Q: What chemical problem faces a binder on a surface where aromatic rings lie among acidic side chains and an arginine?

A: It has to cover the rings closely while finding partners for any charged groups it shields from water.

Q: The target is a transglycosylase SLT domain-containing protein from Candidatus Sungbacteria, possibly a single domain of it, and the binder is a nanobody.

Target sequence: MDVKEFAERTAREAGLRPDLIQNLIRCESEWKLDAKGDNGASYGILQFKAPTFALFSKKYGLEDLEIENPYHQIELASLMIRDGYIIHWKNCGKKLGLIK

Starting nanobody: QVQLVESGGGLVQAGGSLRLSCAASGATSDIYAVTWFRQAPGKEREFVAAVNLVDGTTTYLPSVKGRFTISRDNAKNTVYLQMSSLKPEDTAVYYCGGSRRPSYMKESRIDYWGQGTQVTVSS

The two are predicted to dock like this:
Amino acid sequence: MDVKEFAERTAREAGLRPDLIQNLIRCESEWKLDAKGDNGASYGILQFKAPTFALFSKKYGLEDLEIENPYHQIELASLMIRDGYIIHWKNCGKKLGLIK
Amino acid sequence: QVQLVESGGGLVQAGGSLRLSCAASGATSDIYAVTWFRQAPGKEREFVAAVNLVDGTTTYLPSVKGRFTISRDNAKNTVYLQMSSLKPEDTAVYYCGGSRRPSYMKESRIDYWGQGTQVTVSS
Repeated sequence: MDVKEFAERTAREAGLRPDLIQNLIRCESEWKLDAKGDNGASYGILQFKAPTFALFSKKYGLEDLEIENPYHQIELASLMIRDGYIIHWKNCGKKLGLIK
Repeated sequence: QVQLVESGGGLVQAGGSLRLSCAASGATSDIYAVTWFRQAPGKEREFVAAVNLVDGTTTYLPSVKGRFTISRDNAKNTVYLQMSSLKPEDTAVYYCGGSRRPSYMKESRIDYWGQGTQVTVSS
């Protein structure tokens, strides 16, 4: 299954709108798997910062996840968004109406 | 639903080889990875090898790397574990598991389990 299909399935299974994660990815990186932002501090399809990725991977017992893997970013983001941590995507979250 | 059925276990002398099969049926398109675990008497289930069905990546427990090879036959919906240079410490019940998500190296992340197949390695 490709990354776009995985994002839709993952959002649906987290109880989110099926296109929520896809729309966030488009806003954050335009689907570039190796995108670098914030002077290199943010990486990948969902523009994770390494400290944030590590913190939440530990929180969910998923320490084997790797920030470089787009499927891992989608999985972790789905759990974070489900649990109310959308603030880590503040700019795109506001643009998409996910943050007031 | 997904059903996984292991086969190919048995008794083998040290230094010998076995090939385990994990045949998948049902809604198999949802499986992200297939993982082999094993459980020796009195021990917890441990990761052995995995194949990522999305990108083909394989991962091995260090103690079996170079001796075990995981492979797949998509036409048969079957994953194989070729075990060579077997040692008595490889004696265990071997289970195949299917995960719908990344992080498929942990027992708790497996969504579908087979019933297991016994491998016994005698000296």

Numbering runs sequentially along each chain, without an antibody scheme. How do the two meet?

A: Every structure and binding outcome here is computed, with no experiment behind it. The nanobody's CDR1 and CDR2 reach the target's Tyr71, and CDR1 also meets Arg9. In CDR3, Pro102 rests against the target's Phe6, Tyr71, His72 and Glu75, flanked by mostly polar contacts. Each mutant is compared with the incumbent, the best design so far.

Q: Take Arg100Tyr in CDR3. The arginine forms a salt bridge with the target's Glu13 and, despite their like charges, lies against the target's Arg9, with a backbone hydrogen bond to it. What happens?

A: Predicted affinity decreases, so the starting design stays. The mutant has no reliable placement on the target. Tyrosine removes the repulsion, but the lost salt bridge may matter more.

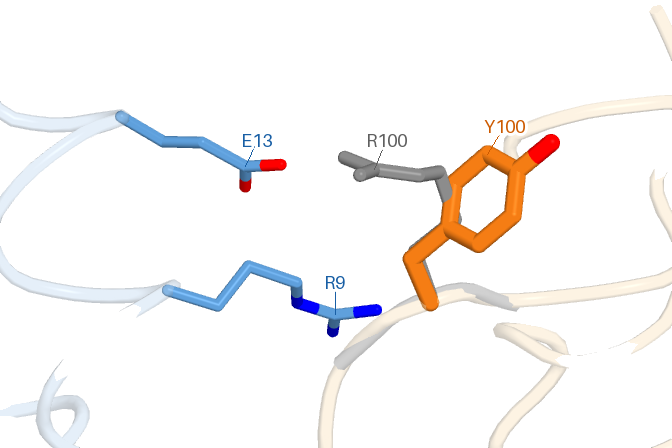
Arg100Tyr laid onto the earlier pose near the target's Arg9 and Glu13, with the old side chain gray, the new one orange and target residues blue. Throughout, dashed lines are the polar contacts of just the one model drawn; the text counts only contacts that most of the models share.

Q: Val54 in CDR2 touches the target's Tyr71. What does Val54Phe do?

A: It is expected to help, and this mutant becomes the incumbent. Phenylalanine keeps the contact with Tyr71 and also reaches the target's Met1 and Phe6. The larger ring probably covers nonpolar surface that valine leaves exposed.

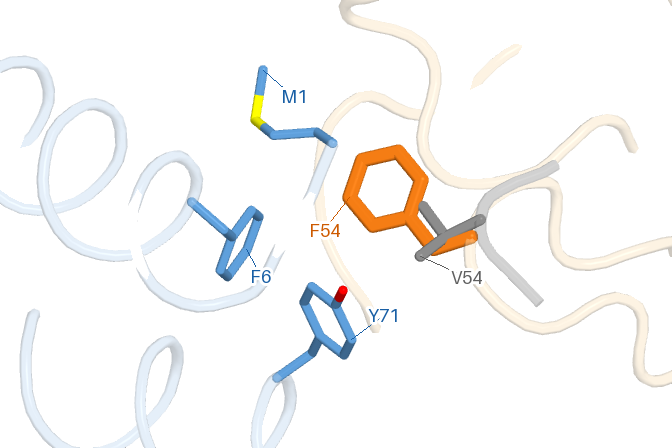
Val54Phe beside the target's Met1, Phe6 and Tyr71.

Q: Arg101 in CDR3 lies against the target's Glu75, forms a salt bridge with it and hydrogen bonds to the target's Ser78. What about Arg101Lys?

A: Predicted affinity decreases sharply, and the mutation is dropped. No dependable binding arrangement emerges. Lysine keeps the charge but lacks arginine's broad array of hydrogen bond donors, which may matter in this particular sequence.

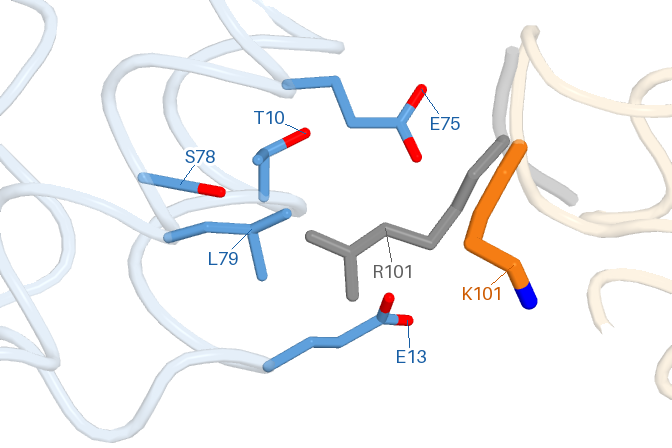
Arg101Lys with the target's Thr10, Glu13, Glu75, Ser78 and Leu79.

Q: Suppose Arg101Lys comes with Asn52Ser. Arg101 has those same partners, while Asn52 in CDR2 makes no lasting contact with the target.

A: This mutant is expected to be a stronger binder, and both mutations are carried forward. Ser52 has no lasting contact either, and Lys101 lies against the target's Glu75 without the salt bridge or the bond to Ser78. The binder's Ser103 trades its hydrogen bond with the target's Asp64 for bonds to Glu75, and the binder's Asp55 now touches the target's Tyr71.

Since Arg101Lys alone is predicted to hurt, Ser52 evidently changes how lysine is accommodated, perhaps through loop shape. The contacts do not show how, and Asn52Ser is untested by itself.

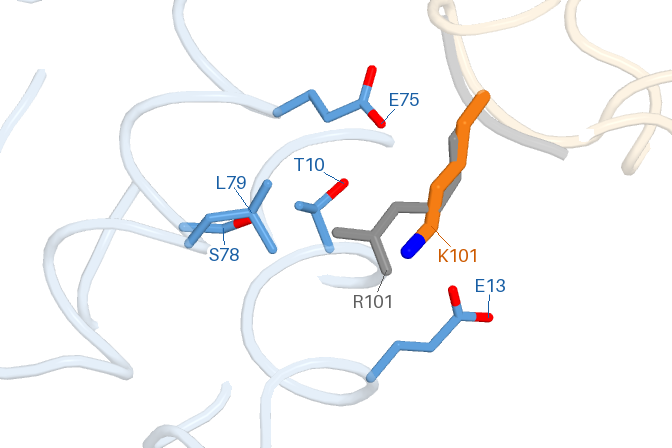
Arg101Lys in the double mutant, with the target's Thr10, Glu13, Glu75, Ser78 and Leu79.

Q: How does Arg100Tyr fare in this background? The arginine still meets the target's Arg9 and pairs with Glu13.

A: It is expected to hurt badly, leaving the incumbent in place. Again the nanobody cannot be placed with confidence. Similar results in two backgrounds suggest that a neutral ring is a poor substitute for the arginine facing Glu13.

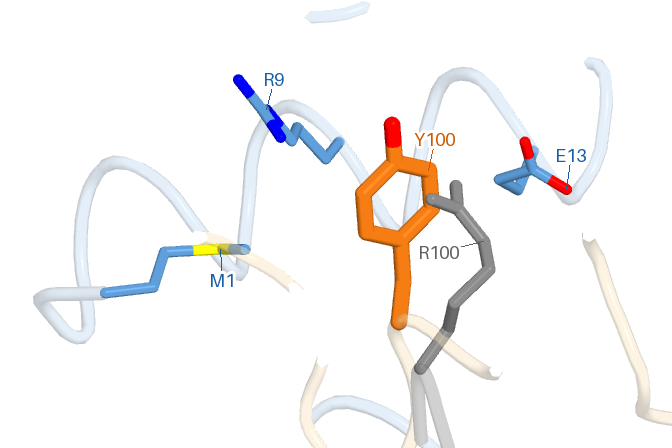
Arg100Tyr near the target's Met1, Arg9 and Glu13.

Q: Consider Tyr32Val with Lys106Leu. Tyr32 in CDR1 rests on the target's Tyr71, and Lys106 in CDR3 only grazes the target's Gly61.

A: The pair is expected to make a much weaker binder and is discarded. Its position on the target is uncertain. Valine gives up an aromatic ring and leucine gives up a charge near an acidic target loop, so either could be responsible.

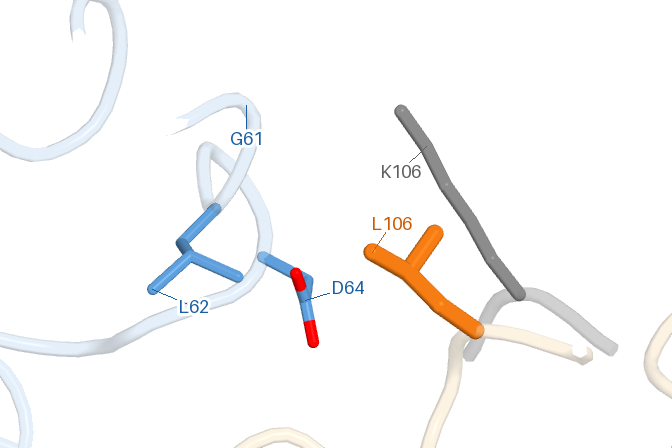
Lys106Leu laid onto the earlier pose, with the target's Gly61, Leu62 and Asp64.

Q: The binder's Phe54 spans the target's Met1, Phe6 and Tyr71. What follows from the reversion Phe54Val?

A: A large decrease in predicted affinity, so phenylalanine stays. Valine reaches only Tyr71, and the binder's Asp55 loses its own contact with that ring. This supports the idea that covering the whole nonpolar patch matters.

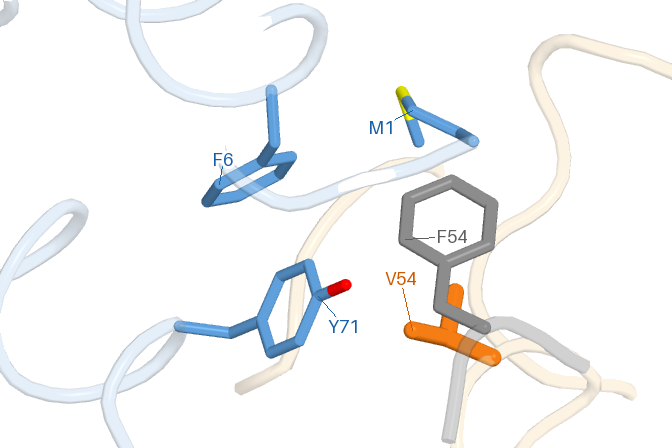
Phe54Val beside the target's Met1, Phe6 and Tyr71.

Q: Ser29 in CDR1 just brushes the target's Met1. What about Ser29Thr?

A: Predicted affinity is essentially unchanged, and the incumbent keeps serine. Threonine brushes Met1 just as lightly, while the binder's Asp55 loses contact with the target's Tyr71. The extra methyl group probably has little to meet at this edge.

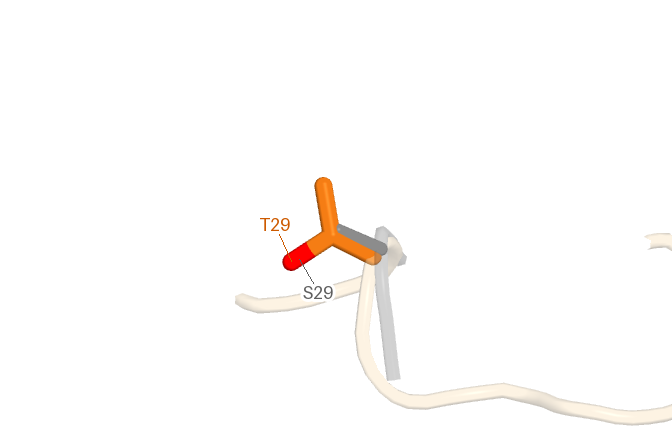
Ser29Thr, with no target residue close enough to be drawn.

Q: What does Tyr32His do, where the binder's tyrosine rests on the target's Tyr71?

A: The mutant is expected to be a far weaker binder and is set aside. It yields no trustworthy model of the complex. Histidine is aromatic, but its smaller, more polar ring may cover Tyr71 poorly.

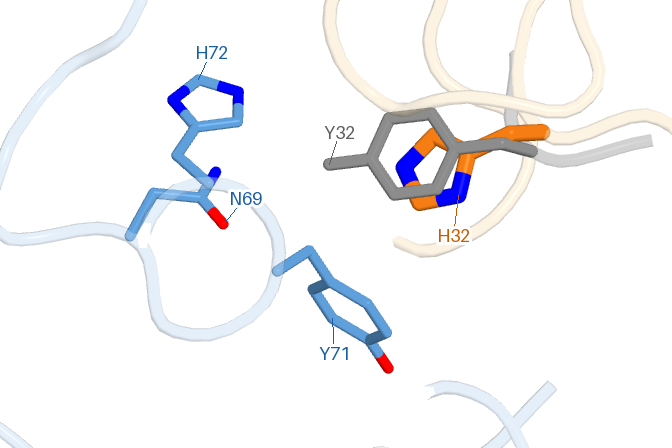
Tyr32His with the target's Asn69, Tyr71 and His72.

Q: Ser99 in CDR3 has no persistent contact with the target. What comes of Ser99Thr?

A: Predicted affinity increases, making this the incumbent. Thr99 has no persistent contact either, but other binder residues adjust. Tyr32 gains a hydrogen bond to the target's His72, and Ser103 and the backbone of Tyr104 bond to the target's Asp64. Meanwhile Ser103 loses its contact with the target's Leu62 and its backbone bond to Glu75, and Arg100 stops lying against the target's Arg9. Threonine's branched side chain may favor a CDR3 shape that faces Asp64.

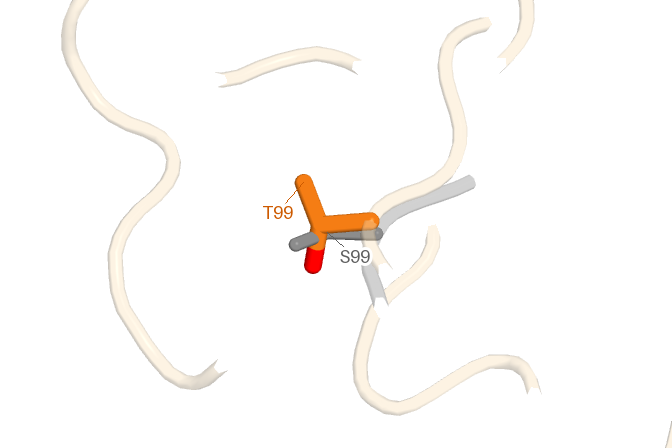
Ser99Thr, with no target residue near enough to appear.

Q: Met105 in CDR3 lies against the target's Asp64. How does Met105Thr compare?

A: It is expected to be a stronger binder and takes over as incumbent. Threonine keeps that contact and adds hydrogen bonds to Asp64 through both side chain and backbone. A short hydroxyl-bearing residue plausibly suits a carboxylate better than a long nonpolar one.

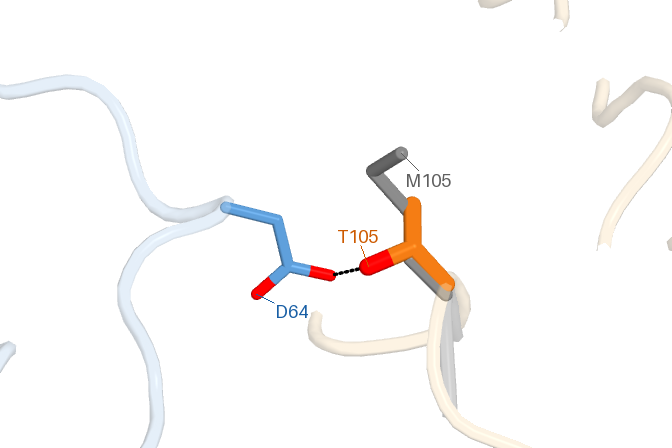
Met105Thr beside the target's Asp64.

Q: Take Arg100Lys with Thr105Ile. The binder's Arg100 pairs with the target's Glu13 and bonds through its backbone to Arg9, while Thr105 touches and hydrogen bonds to the target's Asp64.

A: Together they are expected to hurt severely, and neither is kept. The binding mode is left unresolved. Isoleucine lacks the hydroxyl, and lysine may not reproduce arginine's geometry, but their effects cannot be separated.

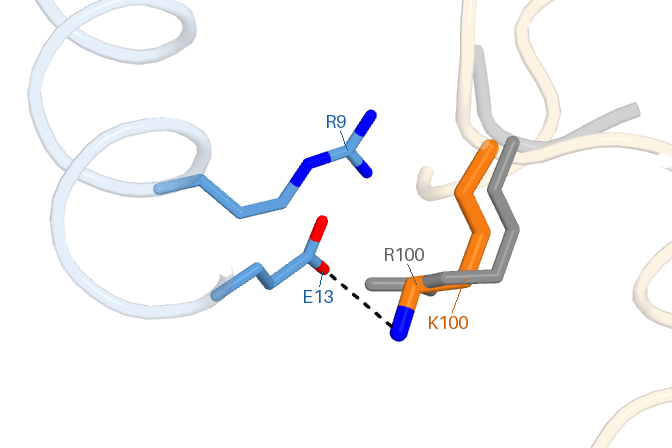
Arg100Lys near the target's Arg9 and Glu13.

Q: The binder's Tyr32 now rests on the target's Tyr71 and hydrogen bonds to His72. What about Tyr32Trp?

A: Predicted affinity decreases steeply, so tyrosine remains. The mutant finds no convincing seat on the target. With both a smaller and a larger ring faring poorly, the position seems to favor tyrosine's particular shape, and perhaps its hydroxyl.

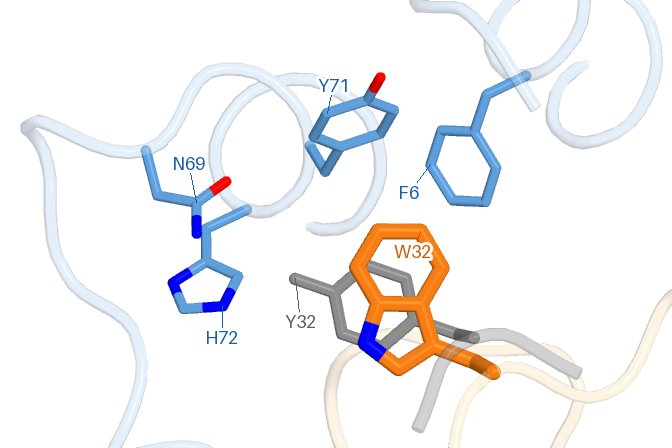
Tyr32Trp with the target's Phe6, Asn69, Tyr71 and His72.

Q: Consider Asp55Asn with Pro102Phe. Asp55 in CDR2 hydrogen bonds to the target's Asn69, and Pro102 in CDR3 nestles against the target's Phe6, Tyr71, His72 and Glu75.

A: This mutant is expected to be a much weaker binder, and the incumbent stands. The nanobody shifts, and Asn55 has no stable partner. Phe102 touches the target's Phe6 and Tyr71, with backbone bonds to His72 and Glu75. The binder's Tyr32 leaves Tyr71 and His72 for the target's Met1, and the binder's Asp30 loses its backbone bond to the target's Arg9.

New contacts from the binder's Arg100 to Arg9 and its Ser103 backbone to Glu75 apparently do not compensate. Phenylalanine may be too bulky for proline's place, though Asp55Asn could also contribute.

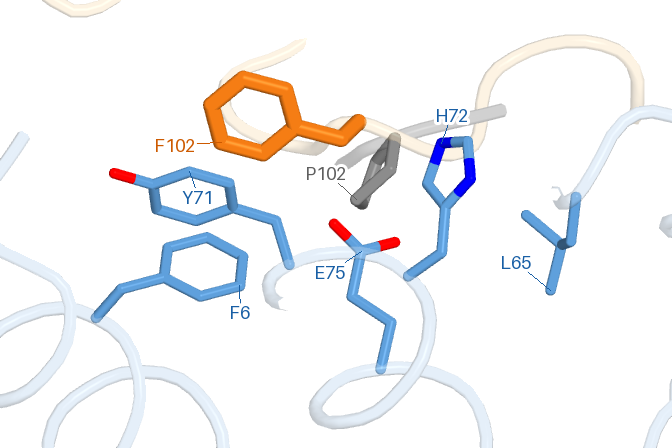
Pro102Phe among the target's Phe6, Leu65, Tyr71, His72 and Glu75.

Q: Tyr104 in CDR3 bonds to the target's Asp64 through its backbone. What does Tyr104Asp do?

A: It is expected to hurt greatly and is not adopted. The modelled complex is too uncertain to read contacts from. Aspartate could in principle make the same backbone bond, but its charge may repel Asp64, or the loop may need the ring for support.

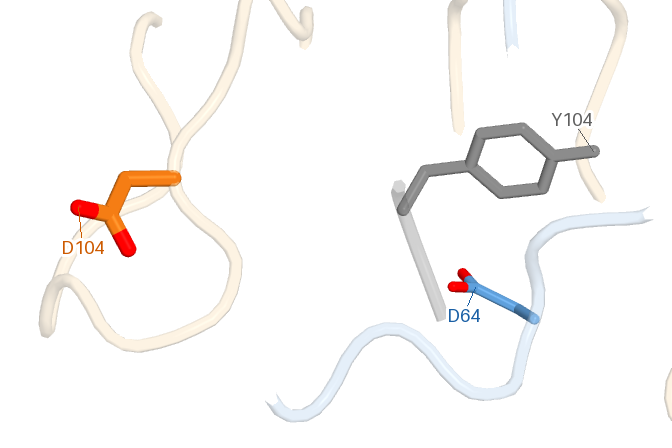
Tyr104Asp laid onto the earlier pose near the target's Asp64.

Q: What about Phe54Leu, where the binder's ring covers the target's Met1, Phe6 and Tyr71?

A: Predicted affinity decreases substantially, and Phe54 is retained. Leucine touches Phe6 and Tyr71 but misses Met1, and the binder's Arg109 loses a hydrogen bond to the backbone of the target's Gly61. As with valine, nonpolar character seems insufficient without the ring's reach and flat face.

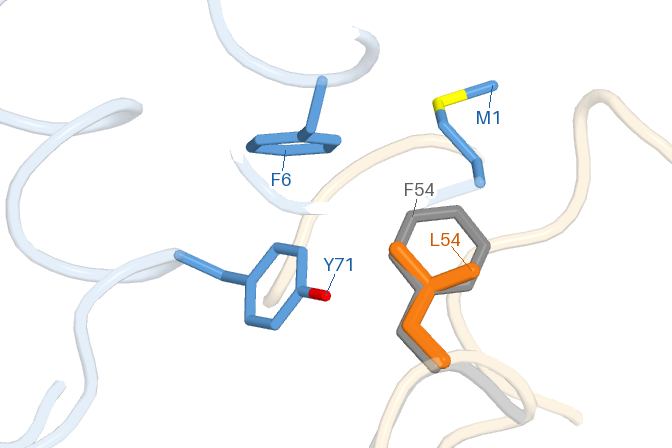
Phe54Leu beside the target's Met1, Phe6 and Tyr71.

Q: Take Tyr32Gln with Phe54Ser. The binder's Tyr32 meets the target's Tyr71 and His72, and its Phe54 meets the target's Met1, Phe6 and Tyr71.

A: A far weaker binder is expected, so the incumbent is unchanged. No credible docking arrangement appears. Replacing both rings with polar groups probably leaves the aromatic patch poorly covered, though each mutation's share is unknown.

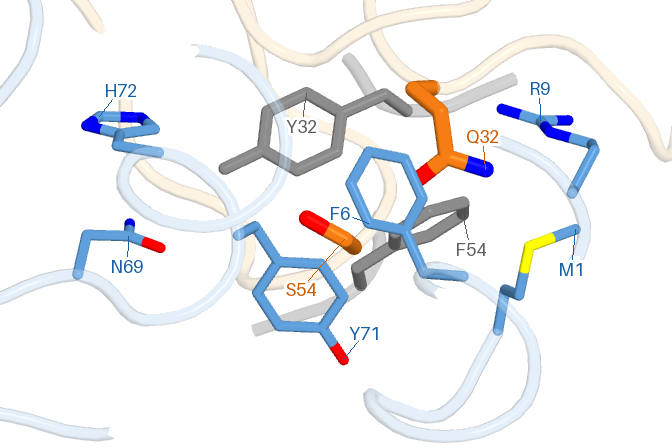
Tyr32Gln and Phe54Ser with the target's Met1, Phe6, Arg9, Asn69, Tyr71 and His72.

Q: Which design is best overall?

A: The one carrying Asn52Ser, Val54Phe, Ser99Thr, Arg101Lys and Met105Thr. It is expected to be a much stronger binder than the start, and its interface is confidently modelled.

Final nanobody: QVQLVESGGGLVQAGGSLRLSCAASGATSDIYAVTWFRQAPGKEREFVAAVSLFDGTTTYLPSVKGRFTISRDNAKNTVYLQMSSLKPEDTAVYYCGGTRKPSYTKESRIDYWGQGTQVTVSS

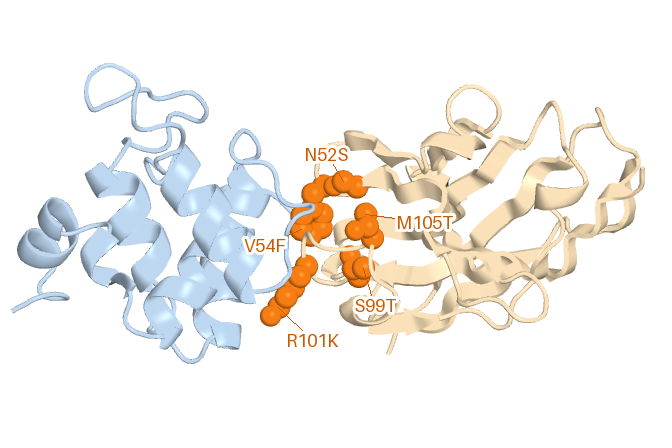
The whole final complex, with the target pale blue, the binder pale orange and side chains that differ from the start as orange spheres.

Q: What does this target want from a binder?

A: The predictions favor close coverage of the target's Met1, Phe6, Tyr71 and His72, using phenylalanine at binder position 54, tyrosine at 32 and probably a compact proline at 102.

Around that center, they favor positive charges facing the target's acids: binder Arg100 with Glu13, Lys101 with Glu75, and Lys106 with Glu63. Lysine at 101 is supported only alongside Ser52. The target's Asp64 appears to suit hydrogen bond donors, supplied by the binder's Ser103, Thr105 and the backbone of 104 and 105. Threonine at binder position 99 seems to help indirectly.

The predictions argue against smaller aliphatic side chains at binder position 54, histidine or tryptophan at 32, tyrosine at 100, and aspartate at 104 beside the target's acidic loop.